# A nanobody against a cyanobacterial nuclease

A tyrosine stands on a helix of this nuclease from Cyanophyceae, offering a binder both an aromatic ring and a hydroxyl. Our binder is a nanobody, numbered sequentially rather than by an antibody scheme. Every structure and every change in binding here is computed, not measured.

Target: MLLTACQSMVPSQGLTVAVKGIMSGREFEVEGTTAAPDVTERIRLEGIDVPDVRQQPWGEAAKAQLEQQLRNQTVLLETDAEPRDAIGRRLAYVWQNGVLLNEMMVAKGYAIVTPHLPNSKYDQRLLHAQEYARVLGLGVWNPAQPLRVSPAEFRSQRRQERVGRGE

Starting nanobody: QVQLQESGGGLVQPGGSLRLSCAASGSDFIILIMGWYRQAPGKQRELVAAIKSDGKPGYADSVKGRFTISRDNAKNTVYLQMNSLKPEDTAVYYCTALLSSRFPTYWGQGTQVTVSS

A model of the two together, with the target as the first chain:
């Protein structure tokens, strides 16, 4: 008696778009979000953060993983209660072939879970994926190659270095 | 359509051992990760051990050195050898599986482990 419940694993609504470029392990560019030709939009994977691309080795690894999944592909974008961040990027849960890519990135150890209220739809799935990655020592959880600082702290340190140069 | 069947729970004295088994059955699946959660009364579930299809294991700090996870890929079965058991290990133990195609976590029915003097 679970026939109806099984049909809700992939969202029934969302926006199907073509991927045009990868900026990082959590941000990419798409077409097809509007009717206007030549308009692209920046998409940020909701609920996660990844090492900065300059934060070796995991920043480049996270970007490469996302690029491998999304190069020349289309994806389904699903939004939560707050669809955009403060600088206008679309916040999305990203689906490809029935796979929630936000969760896949976490499960493989390329991303950490970063709750962002009021957007919480998949928080439990993301937290469970993170537990697997931590226990298995995958990616950023590898004790032989740990992150020294969080992705957010790394970005903050770079901003302070530019300010400290006094330009 | 994956079914997980745990076995091997029971009552054991402190310092004793138990071996849990979990067999996965069904059709048309590839299992990426199998693992064991536990839940003690009044506490949240915690993942205590997991193992990838290539045999790479991982453990929570609370069980490291005492528990060993292994898998038999031919039988789609995962085992948890629990040694040096403590009263704090008392919990319902749940087998879990993460499949390649959909990423819902599948859960068994649970097996009770009680460590009591």
């Amino acid at each position: 008696m679970l026939l109806t419940a099984c049909q809700s694993m992939v969202p029934s609504q969302g926006l199907t778009v073509a991927v045009k470029g990868i900026m990082s392990g959590r941000e990419f560019e798409v077409e097809g979000t509007t009717a206007a030709p030549d308009v692209t939009e920046r998409i940020r994977l909701e609920g996660i953060d990844v090492p900065d691309v300059r934060q070796q080795p995991w920043g480049e690894a996270a970007k490469a993983q996302l690029e491998q999944q999304l190069r020349n592909q289309t994806v389904l974008l699903e939004t939560d209660a707050e669809p955009r961040d403060a600088i206008g990027r679309r916040l999305a849960y990203v689906w490809q072939n029935g796979v929630l890519l936000n969760e896949m990135m976490v499960a493989k150890g390329y991303a950490i879970v970063t709750p962002h209220l009021p957007n919480s739809k998949y928080d439990q799935r993301l937290l469970h994926a993170q537990e697997y990655a931590r226990v298995l020592g995958l990616g950023v959880w590898n004790p032989a190659q740990p992150l020294r600082v969080s992705p957010a702290e790394f970005r903050s340190q770079r901003r302070q270095e530019r300010v400290g140069r006094g330009e | 359509q994956v079914q997980l069947q745990e076995s091997g729970g029971g009552l054991v004295q402190p310092g004793g051992s138990l071996r849990l088994s979990c067999a996965a059955s069904g059709s048309d699946f590839i299992i990426l990760i199998m693992g064991w959660y536990r839940q003690a009364p009044g506490k949240q579930r915690e993942l205590v051990a997991a193992i990838k299809s290539d045999g790479k294991p991982g453990y929570a700090d609370s069980v490291k050195g005492r528990f060993t996870i292994s898998r038999d890929n031919a039988k789609n079965t995962v085992y948890l050898q629990m040694n040096s058991l403590k009263p704090e290990d008392t919990a319902v133990y749940y087998c879990t599986a993460l499949l390649s195609s959909r990423f819902p976590t599948y859960w068994g029915q649970g097996t009770q482990v009680t460590v009591s003097s």

That tyrosine is the target's Y132. Each variant is compared with the incumbent, the best design so far.

## Around the target's Y132 and L136

The binder's T96, in CDR3, hydrogen-bonds to target Y132. T96→Y: keep or toss?

Prediction: toss; binding worsens greatly. No reliable complex emerges. A ring probably cannot fit where the small threonine sits.

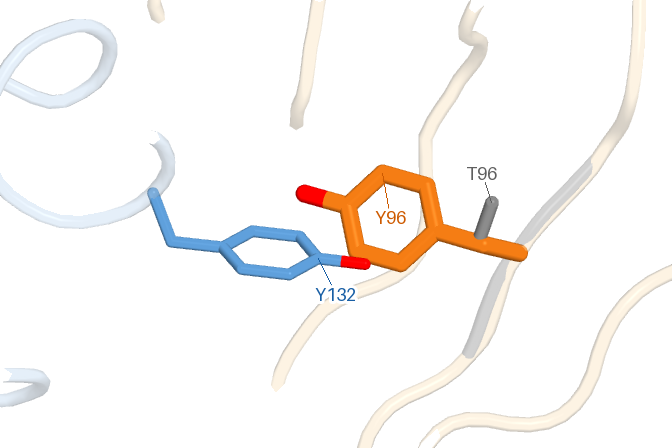
T96→Y overlaid on the earlier pose near target Y132, with the old side chain gray, the new one orange and target residues blue. The close-ups each come from a single predicted structure, whose polar contacts are dashed; a bond that most other predictions lack is treated as absent in the text.

The binder's A50, in CDR2, rests against target Y132 and L136, while its R102, in CDR3, meets target M9. What is the net effect of A50→M with R102→K?

Prediction: a large loss in binding, with no dependable pose. Methionine may crowd the helix, though this pair does not isolate it.

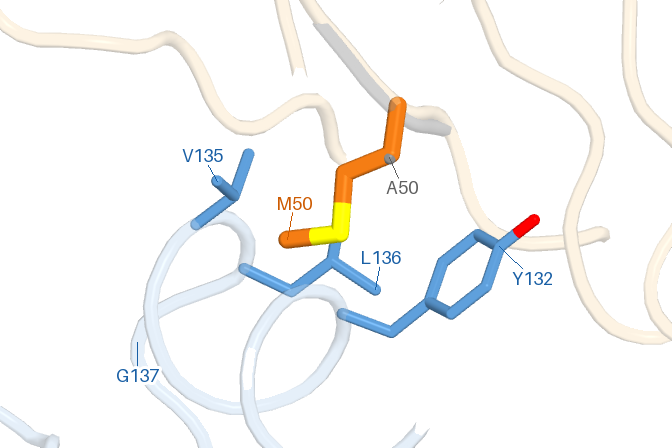
A50→M overlaid on the earlier pose, with target Y132, V135, L136 and G137.

The binder's I33, in CDR1, lies against target Y132 and L136, and its S101, in CDR3, grazes target N97, G98 and V99. Does I33→D with S101→D hurt or help?

Prediction: it helps binding, and this becomes the incumbent. The pose shifts: binder D33 hydrogen-bonds to target Y132, binder T96 loses its bond there, and binder D101 forms a salt bridge with target K108. Either new polar pairing could contribute.

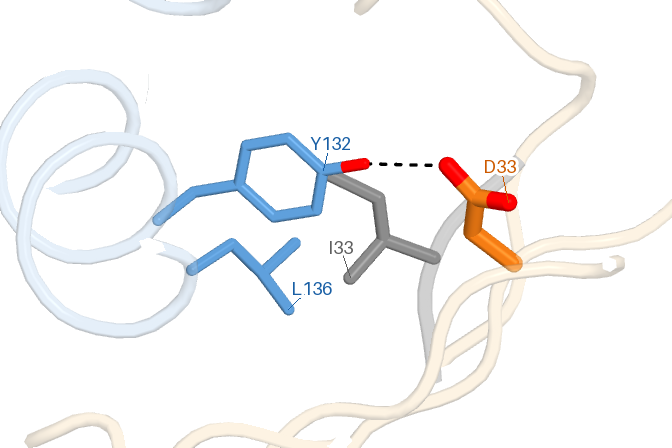
I33→D, with target Y132 and L136.

The binder's A50 now leans on target L136, and its CDR2 neighbour G58 brushes target V135 and L136. Does A50→N with G58→T lose affinity?

Prediction: yes, a great deal, and the binder cannot be placed reliably. Both substitutions add polar bulk beside a hydrophobic patch, so either may be responsible.

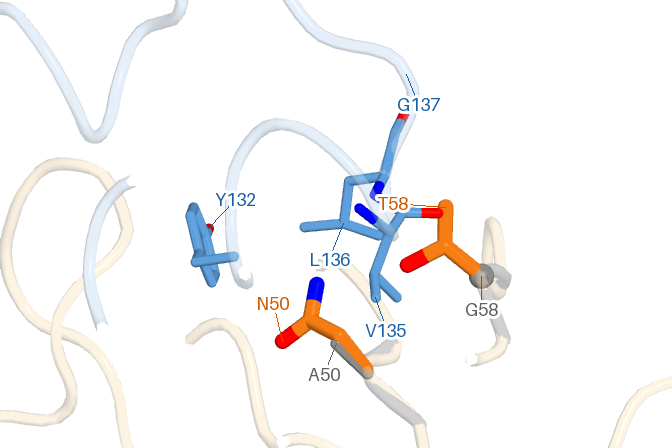
A50→N and G58→T overlaid on the earlier pose, with target Y132, V135, L136 and G137.

The binder's D33 hydrogen-bonds to target Y132. Does D33→E weaken or strengthen the association?

Prediction: it weakens it sharply, leaving no trustworthy pose. The charge is unchanged, so the extra methylene probably misplaces the carboxylate.

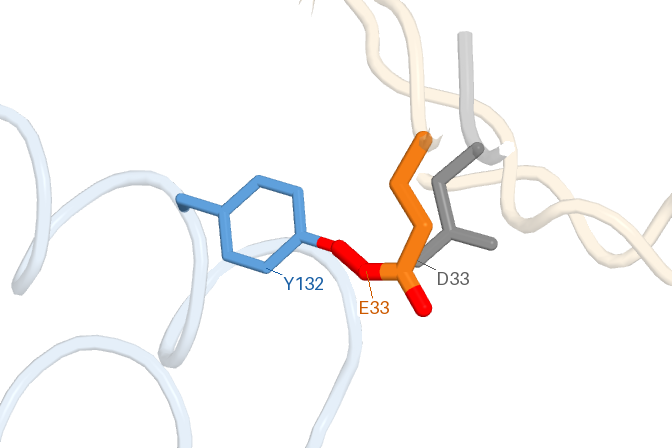
D33→E, with target Y132.

Take that same D33 hydrogen bond, together with binder A50's contact with target L136. What is your best estimate for D33→P with A50→L?

Prediction: much weaker binding, with no convincing complex. Proline cannot make the aspartate's bond and leucine needs more room than alanine, but their effects cannot be separated.

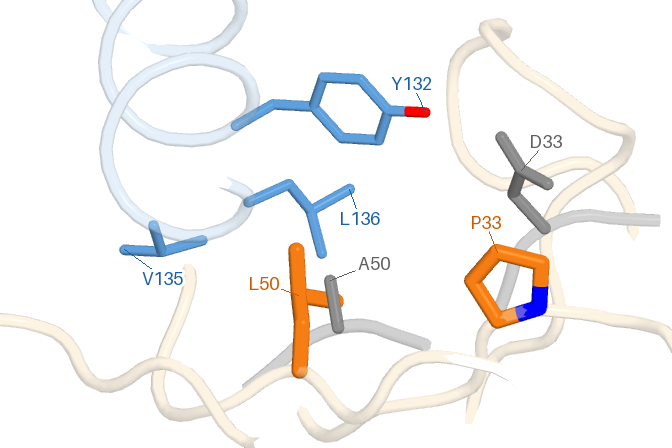
D33→P and A50→L, with target Y132, V135 and L136.

## CDR3 and the neighbouring helix

In CDR3, the binder's F103 sits against target E103, A107 and A129, and its P104 skims target E103 and R125. F103→M with P104→F: keep or toss?

Prediction: keep; binding improves, and both substitutions enter the incumbent. Binder M103 retains those contacts and adds target Y132, while binder F104 only grazes target S8. Flexible methionine may fit between the helices better, though removing proline could also matter.

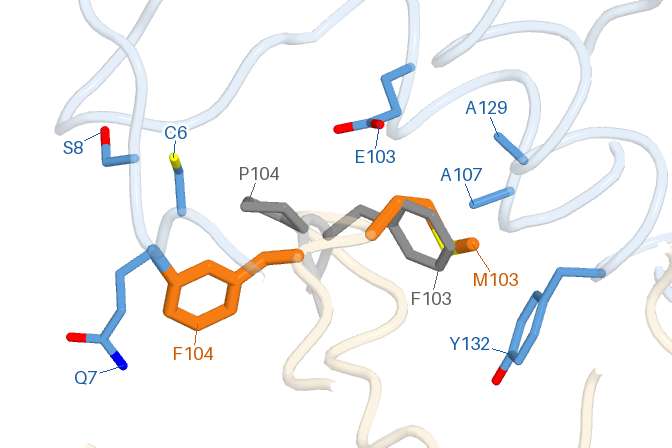
F103→M and P104→F, with target C6, Q7, S8, E103, A107, A129 and Y132.

The binder's M103 thus reaches both helices, and its Y106, also in CDR3, rests on target Q7. What is the net effect of M103→A with Y106→H?

Prediction: a loss in binding. The pose shifts, binder A103 meets only target E103 and M104, and binder H106 just brushes target A5. Reduced packing at either position may outweigh a new hydrogen bond from binder Y37 to the backbone of target H128.

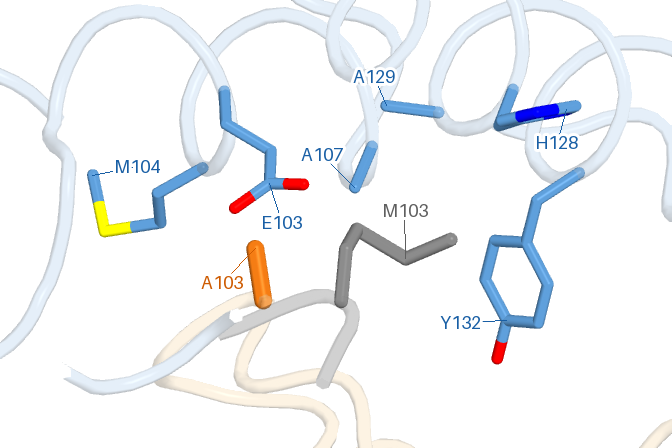
M103→A, with target E103, M104, A107, H128, A129 and Y132.

## Polar contacts and the CDR2 edge

In this incumbent, binder D33 both hydrogen-bonds to target Y132 and nestles against it. Does D33→E hurt or help here?

Prediction: it hurts binding badly, again without a credible pose. The longer side chain seems no better suited with the altered CDR3.

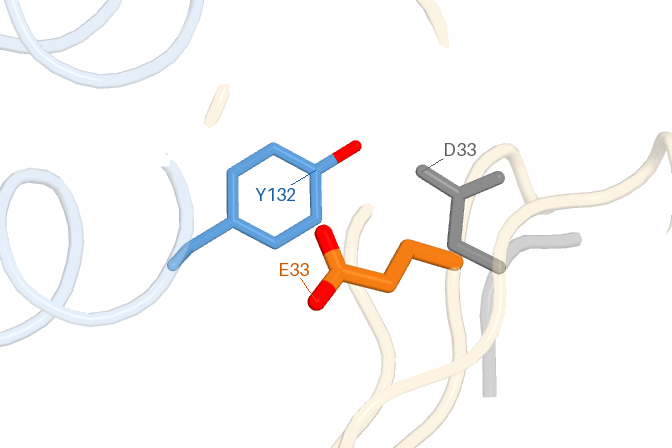
D33→E, with target Y132.

The binder's D101 now makes only glancing contact with target V99, M104 and K108. Does D101→S lose affinity?

Prediction: no, affinity is about preserved, and the incumbent keeps D101. Serine makes no lasting target contact, which suggests the earlier salt bridge is dispensable in this design.

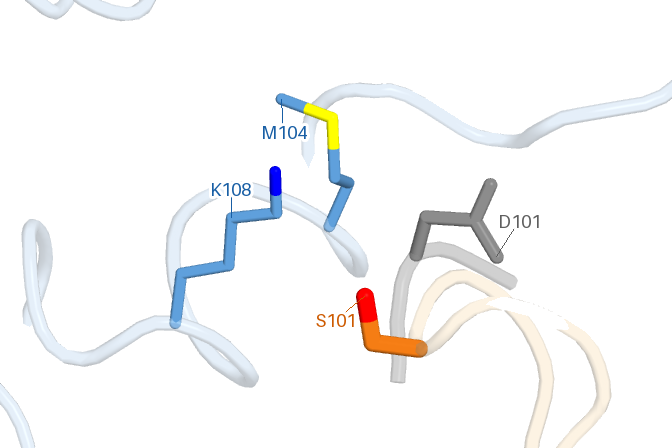
D101→S, with target M104 and K108.

The binder's G58 lightly contacts target V135 and L136. Does G58→Q weaken or strengthen the association?

Prediction: it weakens it severely, and no reliable pose remains. Glycine may allow a close approach, or a backbone shape, that a side chain prevents.

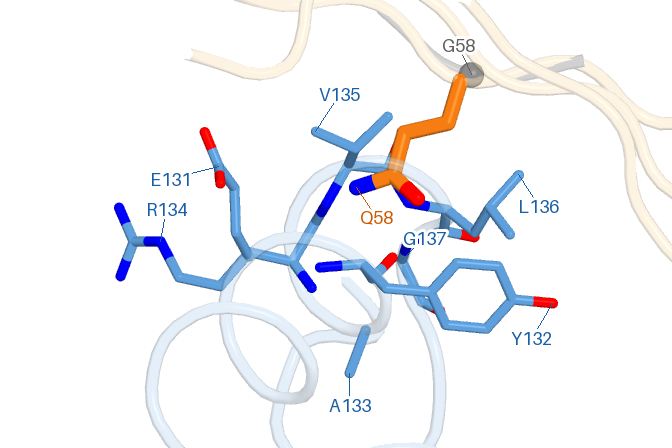
G58→Q overlaid on the earlier pose, with target E131, Y132, A133, R134, V135, L136 and G137.

The binder's R102 lies along target V99. Would you estimate that R102→K strengthens, weakens or preserves binding?

Prediction: it roughly preserves it, so the incumbent stands. Lysine keeps the contact, probably through its similar aliphatic stem, and binder D101 regains its salt bridge with target K108 without evident benefit. This points toward A50→M as the cause of the earlier paired loss.

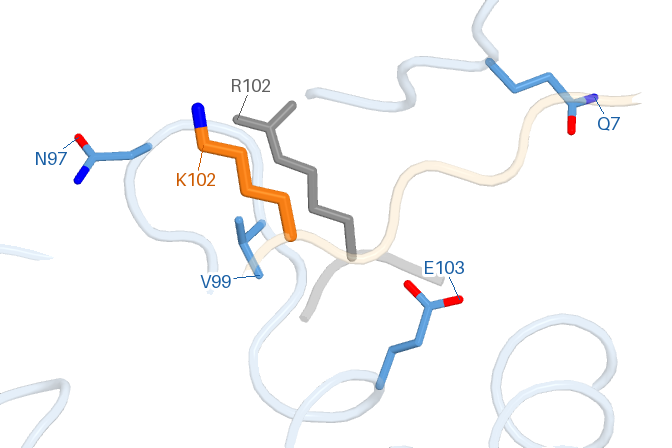
R102→K, with target Q7, N97, V99 and E103.

## The CDR loops along the helices and N-terminal segment

The binder's S100, in CDR3, is in faint contact with target M104 and A107. S100→I: keep or toss?

Prediction: keep; binding improves, giving a new incumbent. Binder I100 settles against target Y132, although binder R102 loses its packing with target V99. Covering the ring with a branched hydrocarbon is the likely benefit.

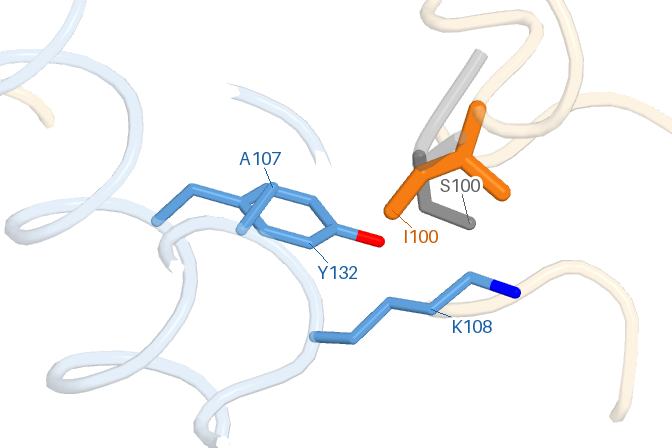
S100→I, with target A107, K108 and Y132.

The binder's G58 still skims target V135 and L136, and its R102 now hydrogen-bonds to the backbone of target N97. What is the net effect of G58→S with R102→K?

Prediction: a large loss in binding, with no dependable complex. Given the single substitutions above, losing glycine is the likelier cause, although arginine's new bond may matter too.

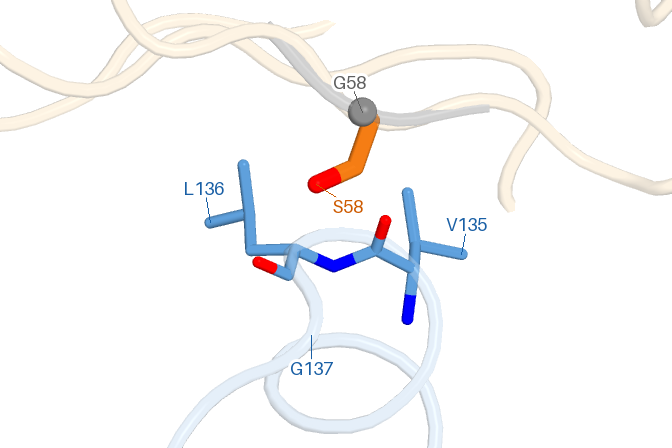
G58→S overlaid on the earlier pose, with target V135, L136 and G137.

The binder's L98, in CDR3, presses against target Y132. Does L98→F hurt or help?

Prediction: it helps binding, and the incumbent takes F98. The phenylalanine meets the same tyrosine, while binder D33 gives up its packing there but keeps its hydrogen bond. A broader aromatic surface plausibly suits the ring better.

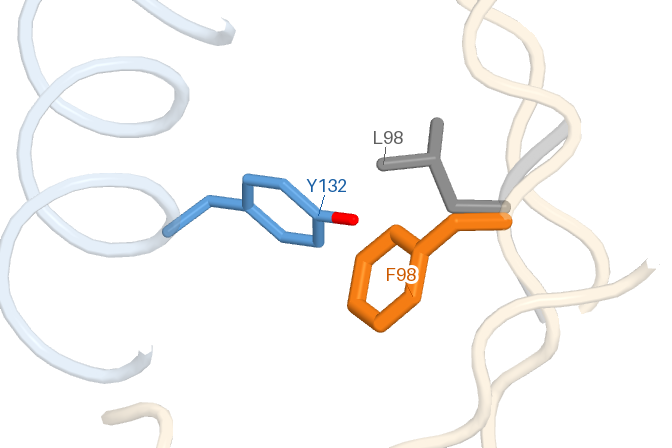
L98→F, with target Y132.

The binder's F104 grazes target C6, Q7 and S8. Does F104→I lose affinity?

Prediction: no, affinity is essentially preserved, and F104 stays. Binder I104 now rests on target Q7, and binder Y106 on target A5. These added contacts with the N-terminal segment apparently count for little.

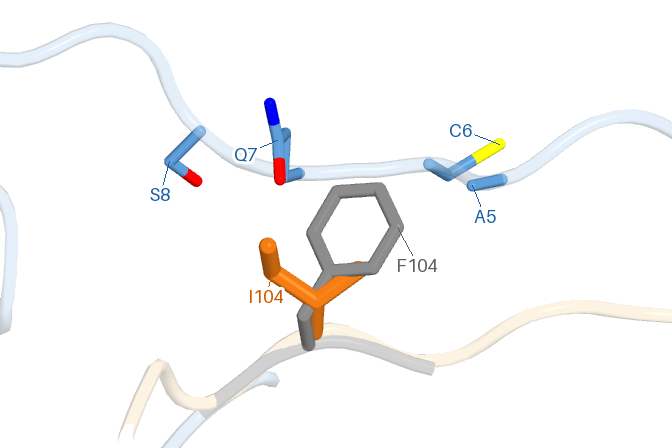
F104→I, with target A5, C6, Q7 and S8.

## The whole interface

The best design carries I33→D, L98→F, S100→I, S101→D, F103→M and P104→F. It is predicted to bind far better than the start, with a confidently modelled interface.

Final nanobody: QVQLQESGGGLVQPGGSLRLSCAASGSDFIILDMGWYRQAPGKQRELVAAIKSDGKPGYADSVKGRFTISRDNAKNTVYLQMNSLKPEDTAVYYCTAFLIDRMFTYWGQGTQVTVSS

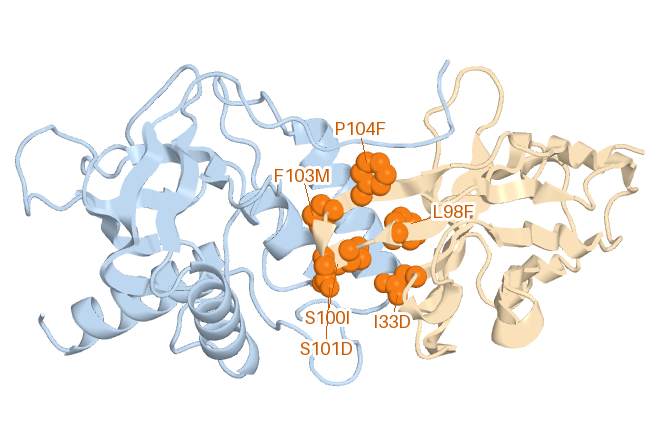
The final complex, with the target pale blue, the binder pale orange and the side chains that differ from the start as orange spheres.

The predictions favor surrounding target Y132 with a short hydrogen-bonding aspartate at binder position 33, an aromatic ring at 98 and a branched hydrophobic side chain at 100. A flexible methionine at binder position 103 suits the surface formed by target V99, E103, M104 and A107.

Along the tyrosine's helix, binder L47 covers target E131, Y132 and V135, while binder A50 and K52 meet target L136. Backbone hydrogen bonds tie binder L47 to target E131 and binder Y59 to target V135, and binder W107 rests on target L3. Binder positions 101, 102 and 104 tolerate the single substitutions tried.

The predictions disfavor glutamate at binder position 33, tyrosine at 96 and replacing the glycine at 58. They also favor keeping alanine at 50, although every larger residue there comes with a second substitution.